Q: The target is U6 snRNA-associated Sm-like protein LSm6 from Basidiomycota: MSSPEPQGEPQPVSGSPSEFLRNIVGKRVKVRIGSGVDYTGLLTCLDGYMNVALEQAEEWAGEVKTAAYGDCFLRGNNVLYISALEDL

The starting antibody Fv, with heavy (HC) and light (LC) chains each numbered sequentially, is: VH: EVQLVESGGGLVQPGGSLRLSCAASGFDFDDSYMHWVRQAPGKGLEWVARILIKIGDTRYADSVKGRFTISADTSKNTAYLQMNSLRAEDTAVYYCARQPLFPEDPDEEYWYWGQGTLVTVSS VL: DIQMTQSPSSLSASVGDRVTITCRASQDLNELSAELMAWYQQKPGKAPKLLIYWLSTLESGVPSRFSGSGSGTDFTLTISSLQPEDFATYYCQQSSNGLRTFGQGTKVEIK

Folding the sequences together gives this model.
Amino acid sequence: MSSPEPQGEPQPVSGSPSEFLRNIVGKRVKVRIGSGVDYTGLLTCLDGYMNVALEQAEEWAGEVKTAAYGDCFLRGNNVLYISALEDL
Amino acid sequence: EVQLVESGGGLVQPGGSLRLSCAASGFDFDDSYMHWVRQAPGKGLEWVARILIKIGDTRYADSVKGRFTISADTSKNTAYLQMNSLRAEDTAVYYCARQPLFPEDPDEEYWYWGQGTLVTVSS
Amino acid sequence: DIQMTQSPSSLSASVGDRVTITCRASQDLNELSAELMAWYQQKPGKAPKLLIYWLSTLESGVPSRFSGSGSGTDFTLTISSLQPEDFATYYCQQSSNGLRTFGQGTKVEIK
Repeated sequence: MSSPEPQGEPQPVSGSPSEFLRNIVGKRVKVRIGSGVDYTGLLTCLDGYMNVALEQAEEWAGEVKTAAYGDCFLRGNNVLYISALEDL
Repeated sequence: EVQLVESGGGLVQPGGSLRLSCAASGFDFDDSYMHWVRQAPGKGLEWVARILIKIGDTRYADSVKGRFTISADTSKNTAYLQMNSLRAEDTAVYYCARQPLFPEDPDEEYWYWGQGTLVTVSS
Repeated sequence: DIQMTQSPSSLSASVGDRVTITCRASQDLNELSAELMAWYQQKPGKAPKLLIYWLSTLESGVPSRFSGSGSGTDFTLTISSLQPEDFATYYCQQSSNGLRTFGQGTKVEIK
């Protein structure tokens, strides 16, 4: 039996999923919903049920902007994922 | 425990200035919208301004734009409302309020109000 | 510029009554912005208290007799069975273009 593998390295807490979400509130994001539509905007609220509030929101079908919504709310049950637009 | 304590209200002449403070504790100040909402005596609520603390983004009601400035000092966990060129119509109780950006706990309150501070603009 | 008009301005009701308060927006709110509607309760000499946000979500500690609904220009707060502690003034609030607008309020009084 080889020697035990080294104990896991220290990792920044900011790498966890919860820490990622905490770090992207207040930043520009893309939100994908179940229909395959994307919403981009300033992420101004994100709760534990993935309910999302955006400011300056725009709707996208693929690479085509299809609407400007301004302030909007996306119900969490429709949200597939959230990704940062900054540093993509 | 969440606390918001407004201060800086008082009597001021028309054309004068005041700075209101909202000292905050019991939550992550950077994870907040901070709002000012006012209520003239015997009247309804009027939203005044808000700041998104993390990025410093501000918005103002048309009635105060150009005269009032909302700001924050994250080192003191305090939001401010600088009120210039005051008018009799600005007489009101001024409330600050907090709205979290990342309310992960379902029991976390979505909107907390302070107790208010009275501003009287009178000659 | 969106204005919110509440009706009625005041009403008298008895404990146990069903109470309905409406807010009308001066123009249609788009579907996703309408979901940001909120309702507040205020008693004399006190700061307001949030009841409902995101159109129909109850704030923590708010009794289930309160409910909110609506779309387009018309939004409703319902109290299914009025209690003695519900005598207060109620305000709606919409969010649009980074701005917030309150209705003028509805005072609910005991009959």

A: Every structure and binding outcome here is a computed prediction, not a measurement.

Q: LC L99 only grazes target D71. If I introduce L99K, does predicted binding go down?

A: No, it goes up, making this candidate the current lead. Lysine also just grazes D71, but their opposite charges may attract.

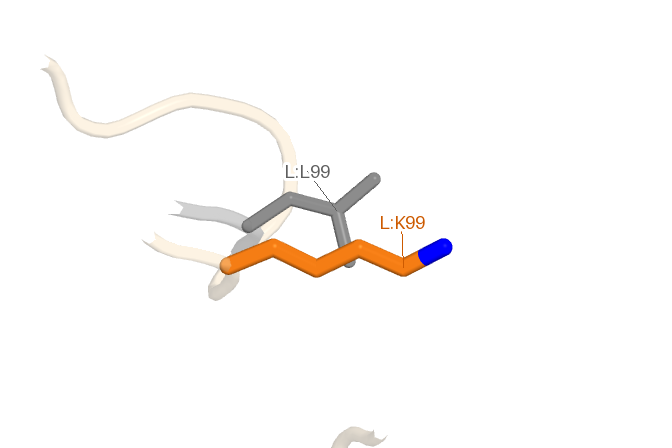
LC L99K, old side chain gray and new orange, with no target residue (blue elsewhere) near enough to draw. Throughout, dashed lines are the polar contacts of just the one model drawn; the discussion ignores those that don't recur across predictions.

Q: LC N30 and S33 hydrogen-bond to the backbones of target Y69 and D71, respectively, while LC W54 covers target C45, D47, N51 and F73. Tell me whether N30K, S33R and W54D together leave predicted binding better or worse than the current lead's.

A: Far worse, with no reliable pose. Swapping a broad aromatic ring for a negative charge near target D47 could be costly, but the replacements can't be separated.

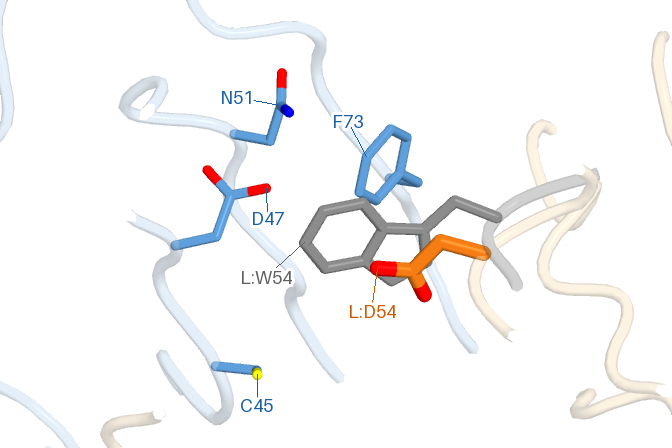
LC W54D with target C45, D47, N51 and F73.

Q: HC F102 rests against target L21, R22, V25 and L46. Tighter or looser binding after F102L?

A: Neither, really, as modelled, so phenylalanine stays. Leucine loses V25 but keeps the rest, suggesting this mostly hydrophobic patch doesn't require a ring.

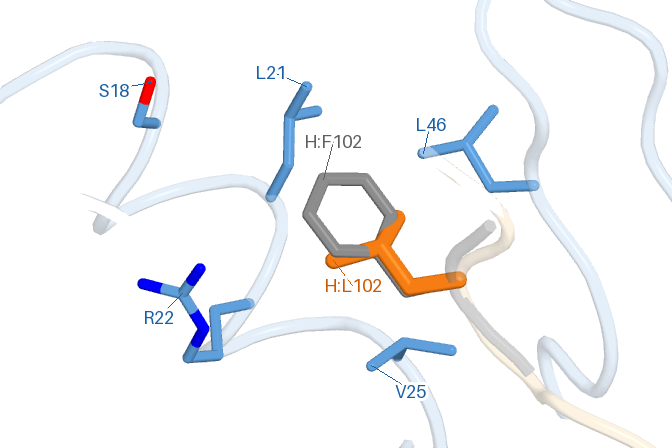
HC F102L with target L21, R22, V25 and L46.

Q: HC P103 sits against target C45 and D47. Does P103I improve binding?

A: Yes, predicted binding goes up, and this becomes the current lead. Isoleucine keeps both contacts and makes backbone hydrogen bonds with target L46 and G48. HC Y110 gains target C45, while HC K54 loses its bond to target R22. Unlike proline, isoleucine has a backbone NH to donate, which may help the loop pair with the target's strand.

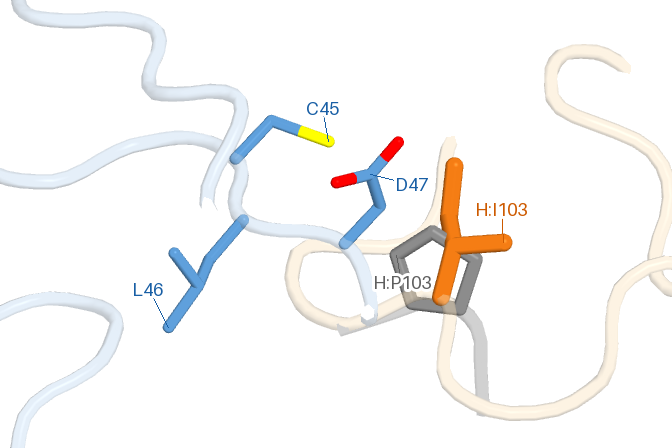
HC P103I with target C45, L46 and D47.

Q: HC D57 lies near the like-charged target E55. If I introduce D57N, does binding go down?

A: Yes, it is predicted to drop, so aspartate stays. Asparagine only brushes E55. Removing a repulsion would ordinarily help, and the contacts don't explain the loss.

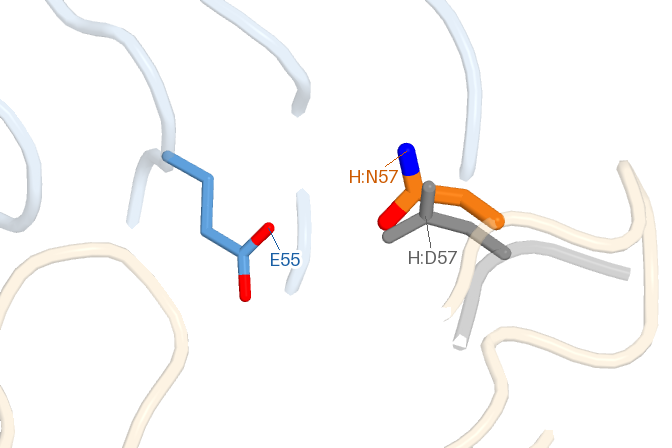
HC D57N with target E55.

Q: HC D31 skims target R22 and V25, HC L101 contacts target V25, T44 and the L46 backbone, and LC S33 bonds to target D71's backbone. Tell me whether HC D31L, HC L101W and LC S33D leave binding better or worse.

A: Far worse, by prediction. HC L31 remains peripheral, LC D33 presses against the like-charged target D71, and HC W101 leaves target T44 and reaches P17, L21 and R22. HC F102 loses those last two, so tryptophan may be crowding its neighbor, though its effect isn't isolated.

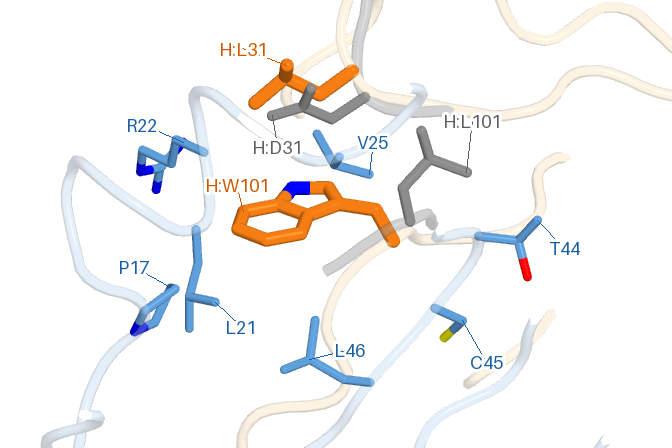
HC L101W and D31L with target P17, L21, R22, V25, T44 and L46.

Q: HC Y33 touches target T44 and hydrogen-bonds to E55, and HC L52 meets target L42. Tighter or looser after Y33L and L52I, plus HC D31L beside target R22 and V25?

A: Tighter, as computed, and all three enter the current lead. HC L31 now lies against target R22, HC L33 only grazes target T44, and HC I52 keeps target L42. HC K54 gains bonds to the target backbone at R22 and N23, and HC L101 reaches target G26. Leucine may suit arginine's hydrocarbon stem, but no single replacement can take the credit.

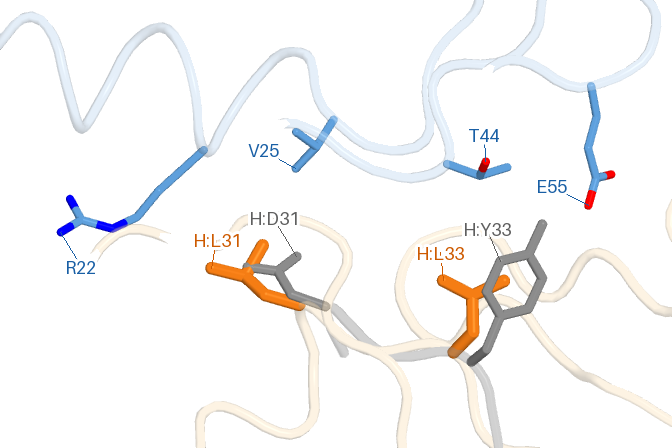
HC D31L and Y33L with target R22, V25, T44 and E55.

Q: HC I52 contacts target L42. Does reverting it with I52L improve binding?

A: No, predicted binding stays about the same, and isoleucine remains. Leucine touches target G26 and L42, and HC R59 gains a salt bridge with target E55. The previous gain therefore probably comes from HC D31L, Y33L or both.

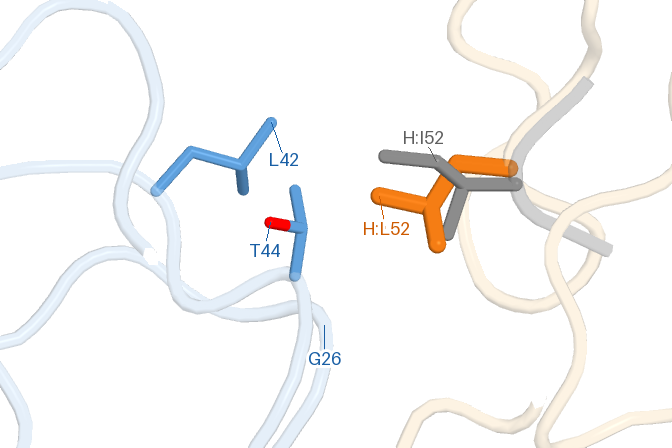
HC I52L with target G26, L42 and T44.

Q: LC G98 bonds through its backbone to target D71. If I introduce G98R, does binding go down?

A: No, it holds steady in the prediction, and glycine stays. Arginine keeps that bond and reaches target E55 and Q56, but the added contact brings no evident benefit.

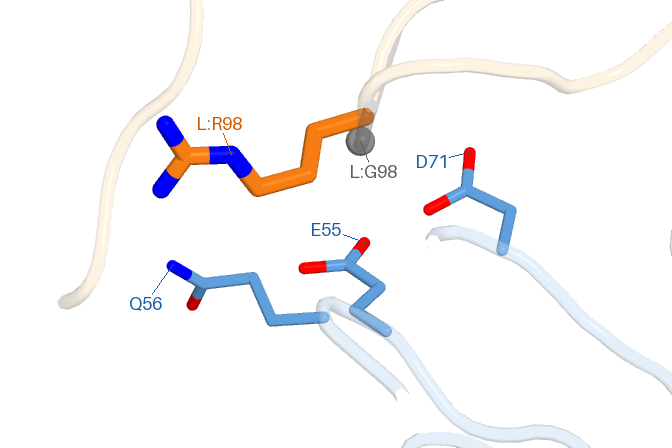
LC G98R with target E55, Q56 and D71.

Q: HC I55 touches target L42, HC L101 spans target V25, G26 and T44, and LC S95 skims target D71. Tell me whether HC I55L, HC L101V and LC S95T leave binding better or worse.

A: Far worse, as modelled. HC L55 adds target G26 and LC T95 settles against target D71, but HC V101 loses target G26 and T44. Valine may be too short here, although the other replacements could contribute.

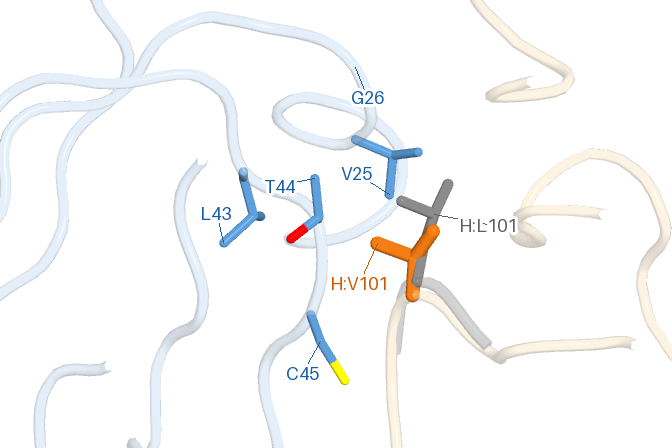
HC L101V with target V25, G26 and T44.

Q: HC L31 meets target R22, LC N30 meets target Y69, and LC L36 lies on target D71, C72 and F73. Tighter or looser after HC L31Y, LC N30W and LC L36F?

A: Looser, by prediction. The tyrosine adds target V25 and a bond to R22's backbone, the tryptophan keeps Y69, and the phenylalanine adds target A53. HC Y110 loses target C45. Together, the larger rings may disturb the fit.

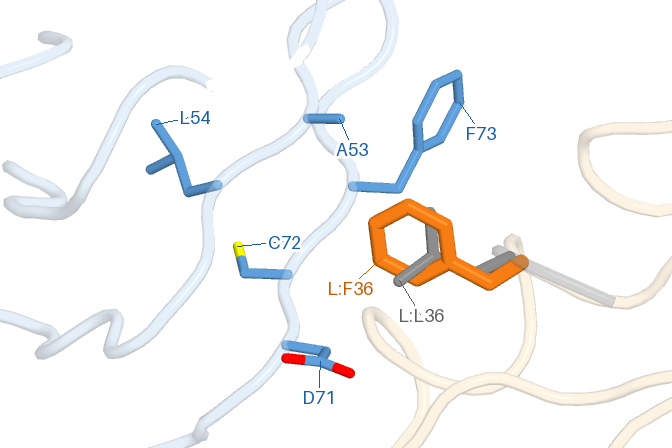
LC L36F with target A53, D71, C72 and F73.

Q: LC N97 hydrogen-bonds through its backbone to target D71. Does N97S improve binding?

A: No, computed binding stays about the same, so asparagine remains. Serine makes the same backbone bond, which probably depends little on the side chain.

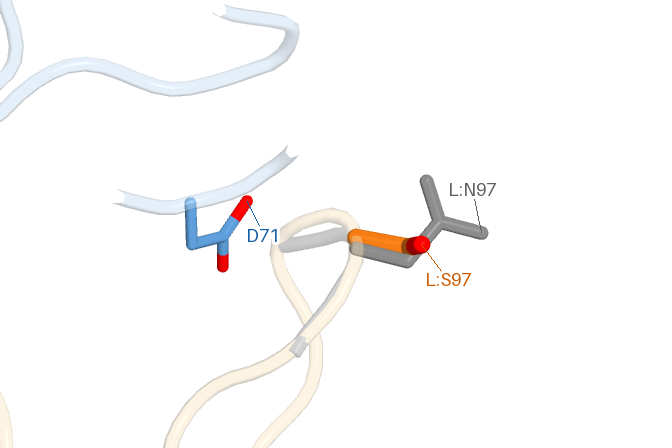
LC N97S with target D71.

Q: HC R59 brushes target E55 and Q56, LC L36 contacts target D71, C72 and F73, and LC G98 bonds to D71. If I introduce HC R59F, LC L36M and LC G98R, does binding go down?

A: No, it is predicted to hold steady, and none is kept. The phenylalanine finds no stable contact, the methionine trades target D71 for A53, and the new arginine hydrogen-bonds to target Q56. Each may be tolerated, or their effects may cancel.

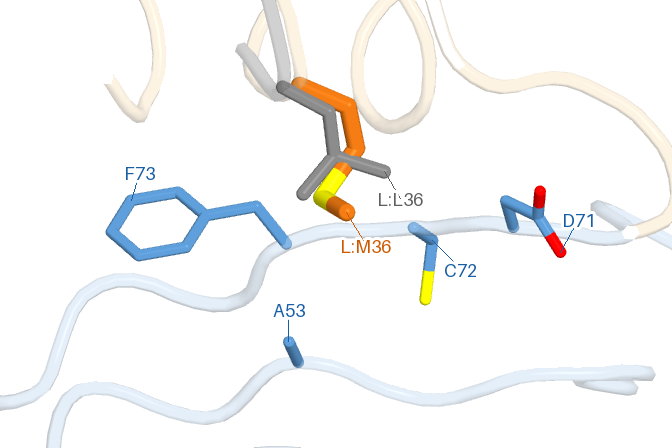
LC L36M with target A53, D71, C72 and F73.

Q: HC L101 lies across target V25, G26 and T44 and bonds to L46's backbone. Tell me whether L101P alone leaves binding better or worse.

A: Far worse, as computed. Proline keeps V25 and the backbone bond but loses G26 and T44, while HC K54 loses its bonds to target N23 and V25. The short, rigid ring probably underfills the site and shifts the loop.

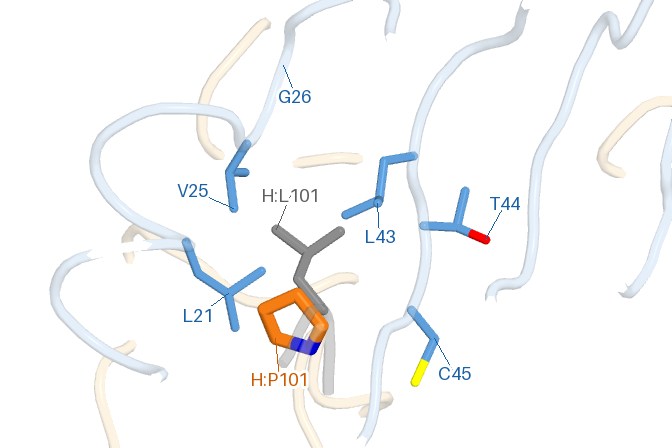
HC L101P with target L21, V25, G26 and T44.

Q: HC R59 makes only glancing contact with target E55 and Q56. Tighter or looser after R59I?

A: Neither, really, in the prediction, so arginine stays. Isoleucine just brushes E55, suggesting this peripheral position contributes little.

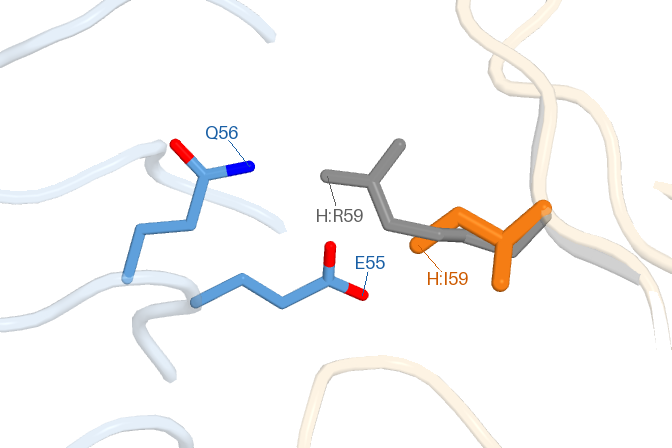
HC R59I with target E55 and Q56.

Q: LC L32 nestles among target Y39, Y69, C72 and L74 and bonds to F73's backbone. Does L32I improve binding?

A: No, modelled binding stays about the same, and leucine remains. Isoleucine keeps all those contacts, so this hydrophobic site appears to accept either shape.

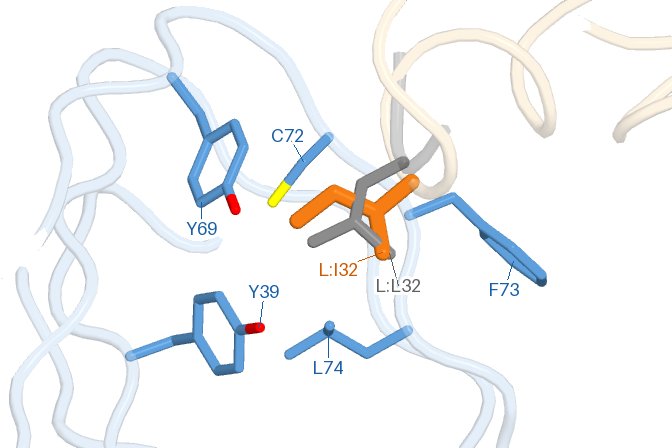
LC L32I with target Y39, Y69, C72, F73 and L74.

Q: Which candidate is best overall?

A: The one carrying LC L99K and HC D31L, Y33L, L52I and P103I. It has a confidently modelled interface and is predicted to bind far better than the start: VH: EVQLVESGGGLVQPGGSLRLSCAASGFDFDLSLMHWVRQAPGKGLEWVARIIIKIGDTRYADSVKGRFTISADTSKNTAYLQMNSLRAEDTAVYYCARQPLFIEDPDEEYWYWGQGTLVTVSS VL: DIQMTQSPSSLSASVGDRVTITCRASQDLNELSAELMAWYQQKPGKAPKLLIYWLSTLESGVPSRFSGSGSGTDFTLTISSLQPEDFATYYCQQSSNGKRTFGQGTKVEIK

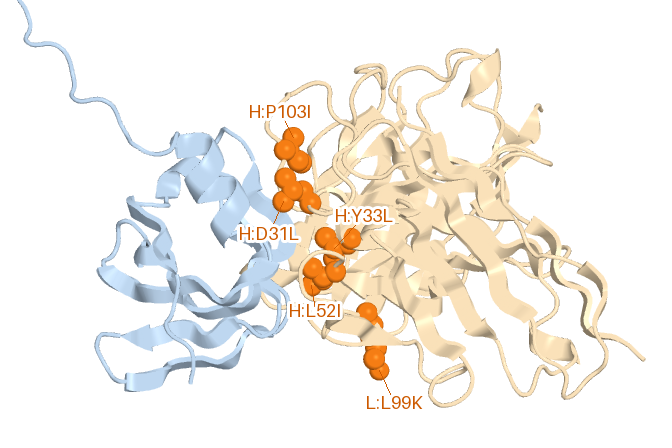
The final complex, target pale blue and binder pale orange, with side chains changed from the start as orange spheres.

Q: What does this target want from a binder?

A: The predictions favor a hydrophobic HC loop that bonds to the backbone around target L46. That means leucine at HC 101 across target V25, G26 and T44, phenylalanine or leucine at HC 102, and isoleucine over proline at HC 103. Leucines at HC 31 and 33 are favored as a pair, and HC 52 takes leucine or isoleucine.

On LC, they favor leucine or isoleucine at 32 and lysine at 99, near target D71. The best candidate also keeps LC L36 and W54 against target F73, with salt bridges from HC R50 to target E55 and LC E35 to target R75.

They argue against HC L101P and HC D57N. Tryptophan or valine at HC 101, aspartate at LC 54 and several added aromatic rings are suspect too, though seen only in combinations. The replacements tried at HC 59, LC 97 and LC 98 bring no predicted gain, even when they add contacts.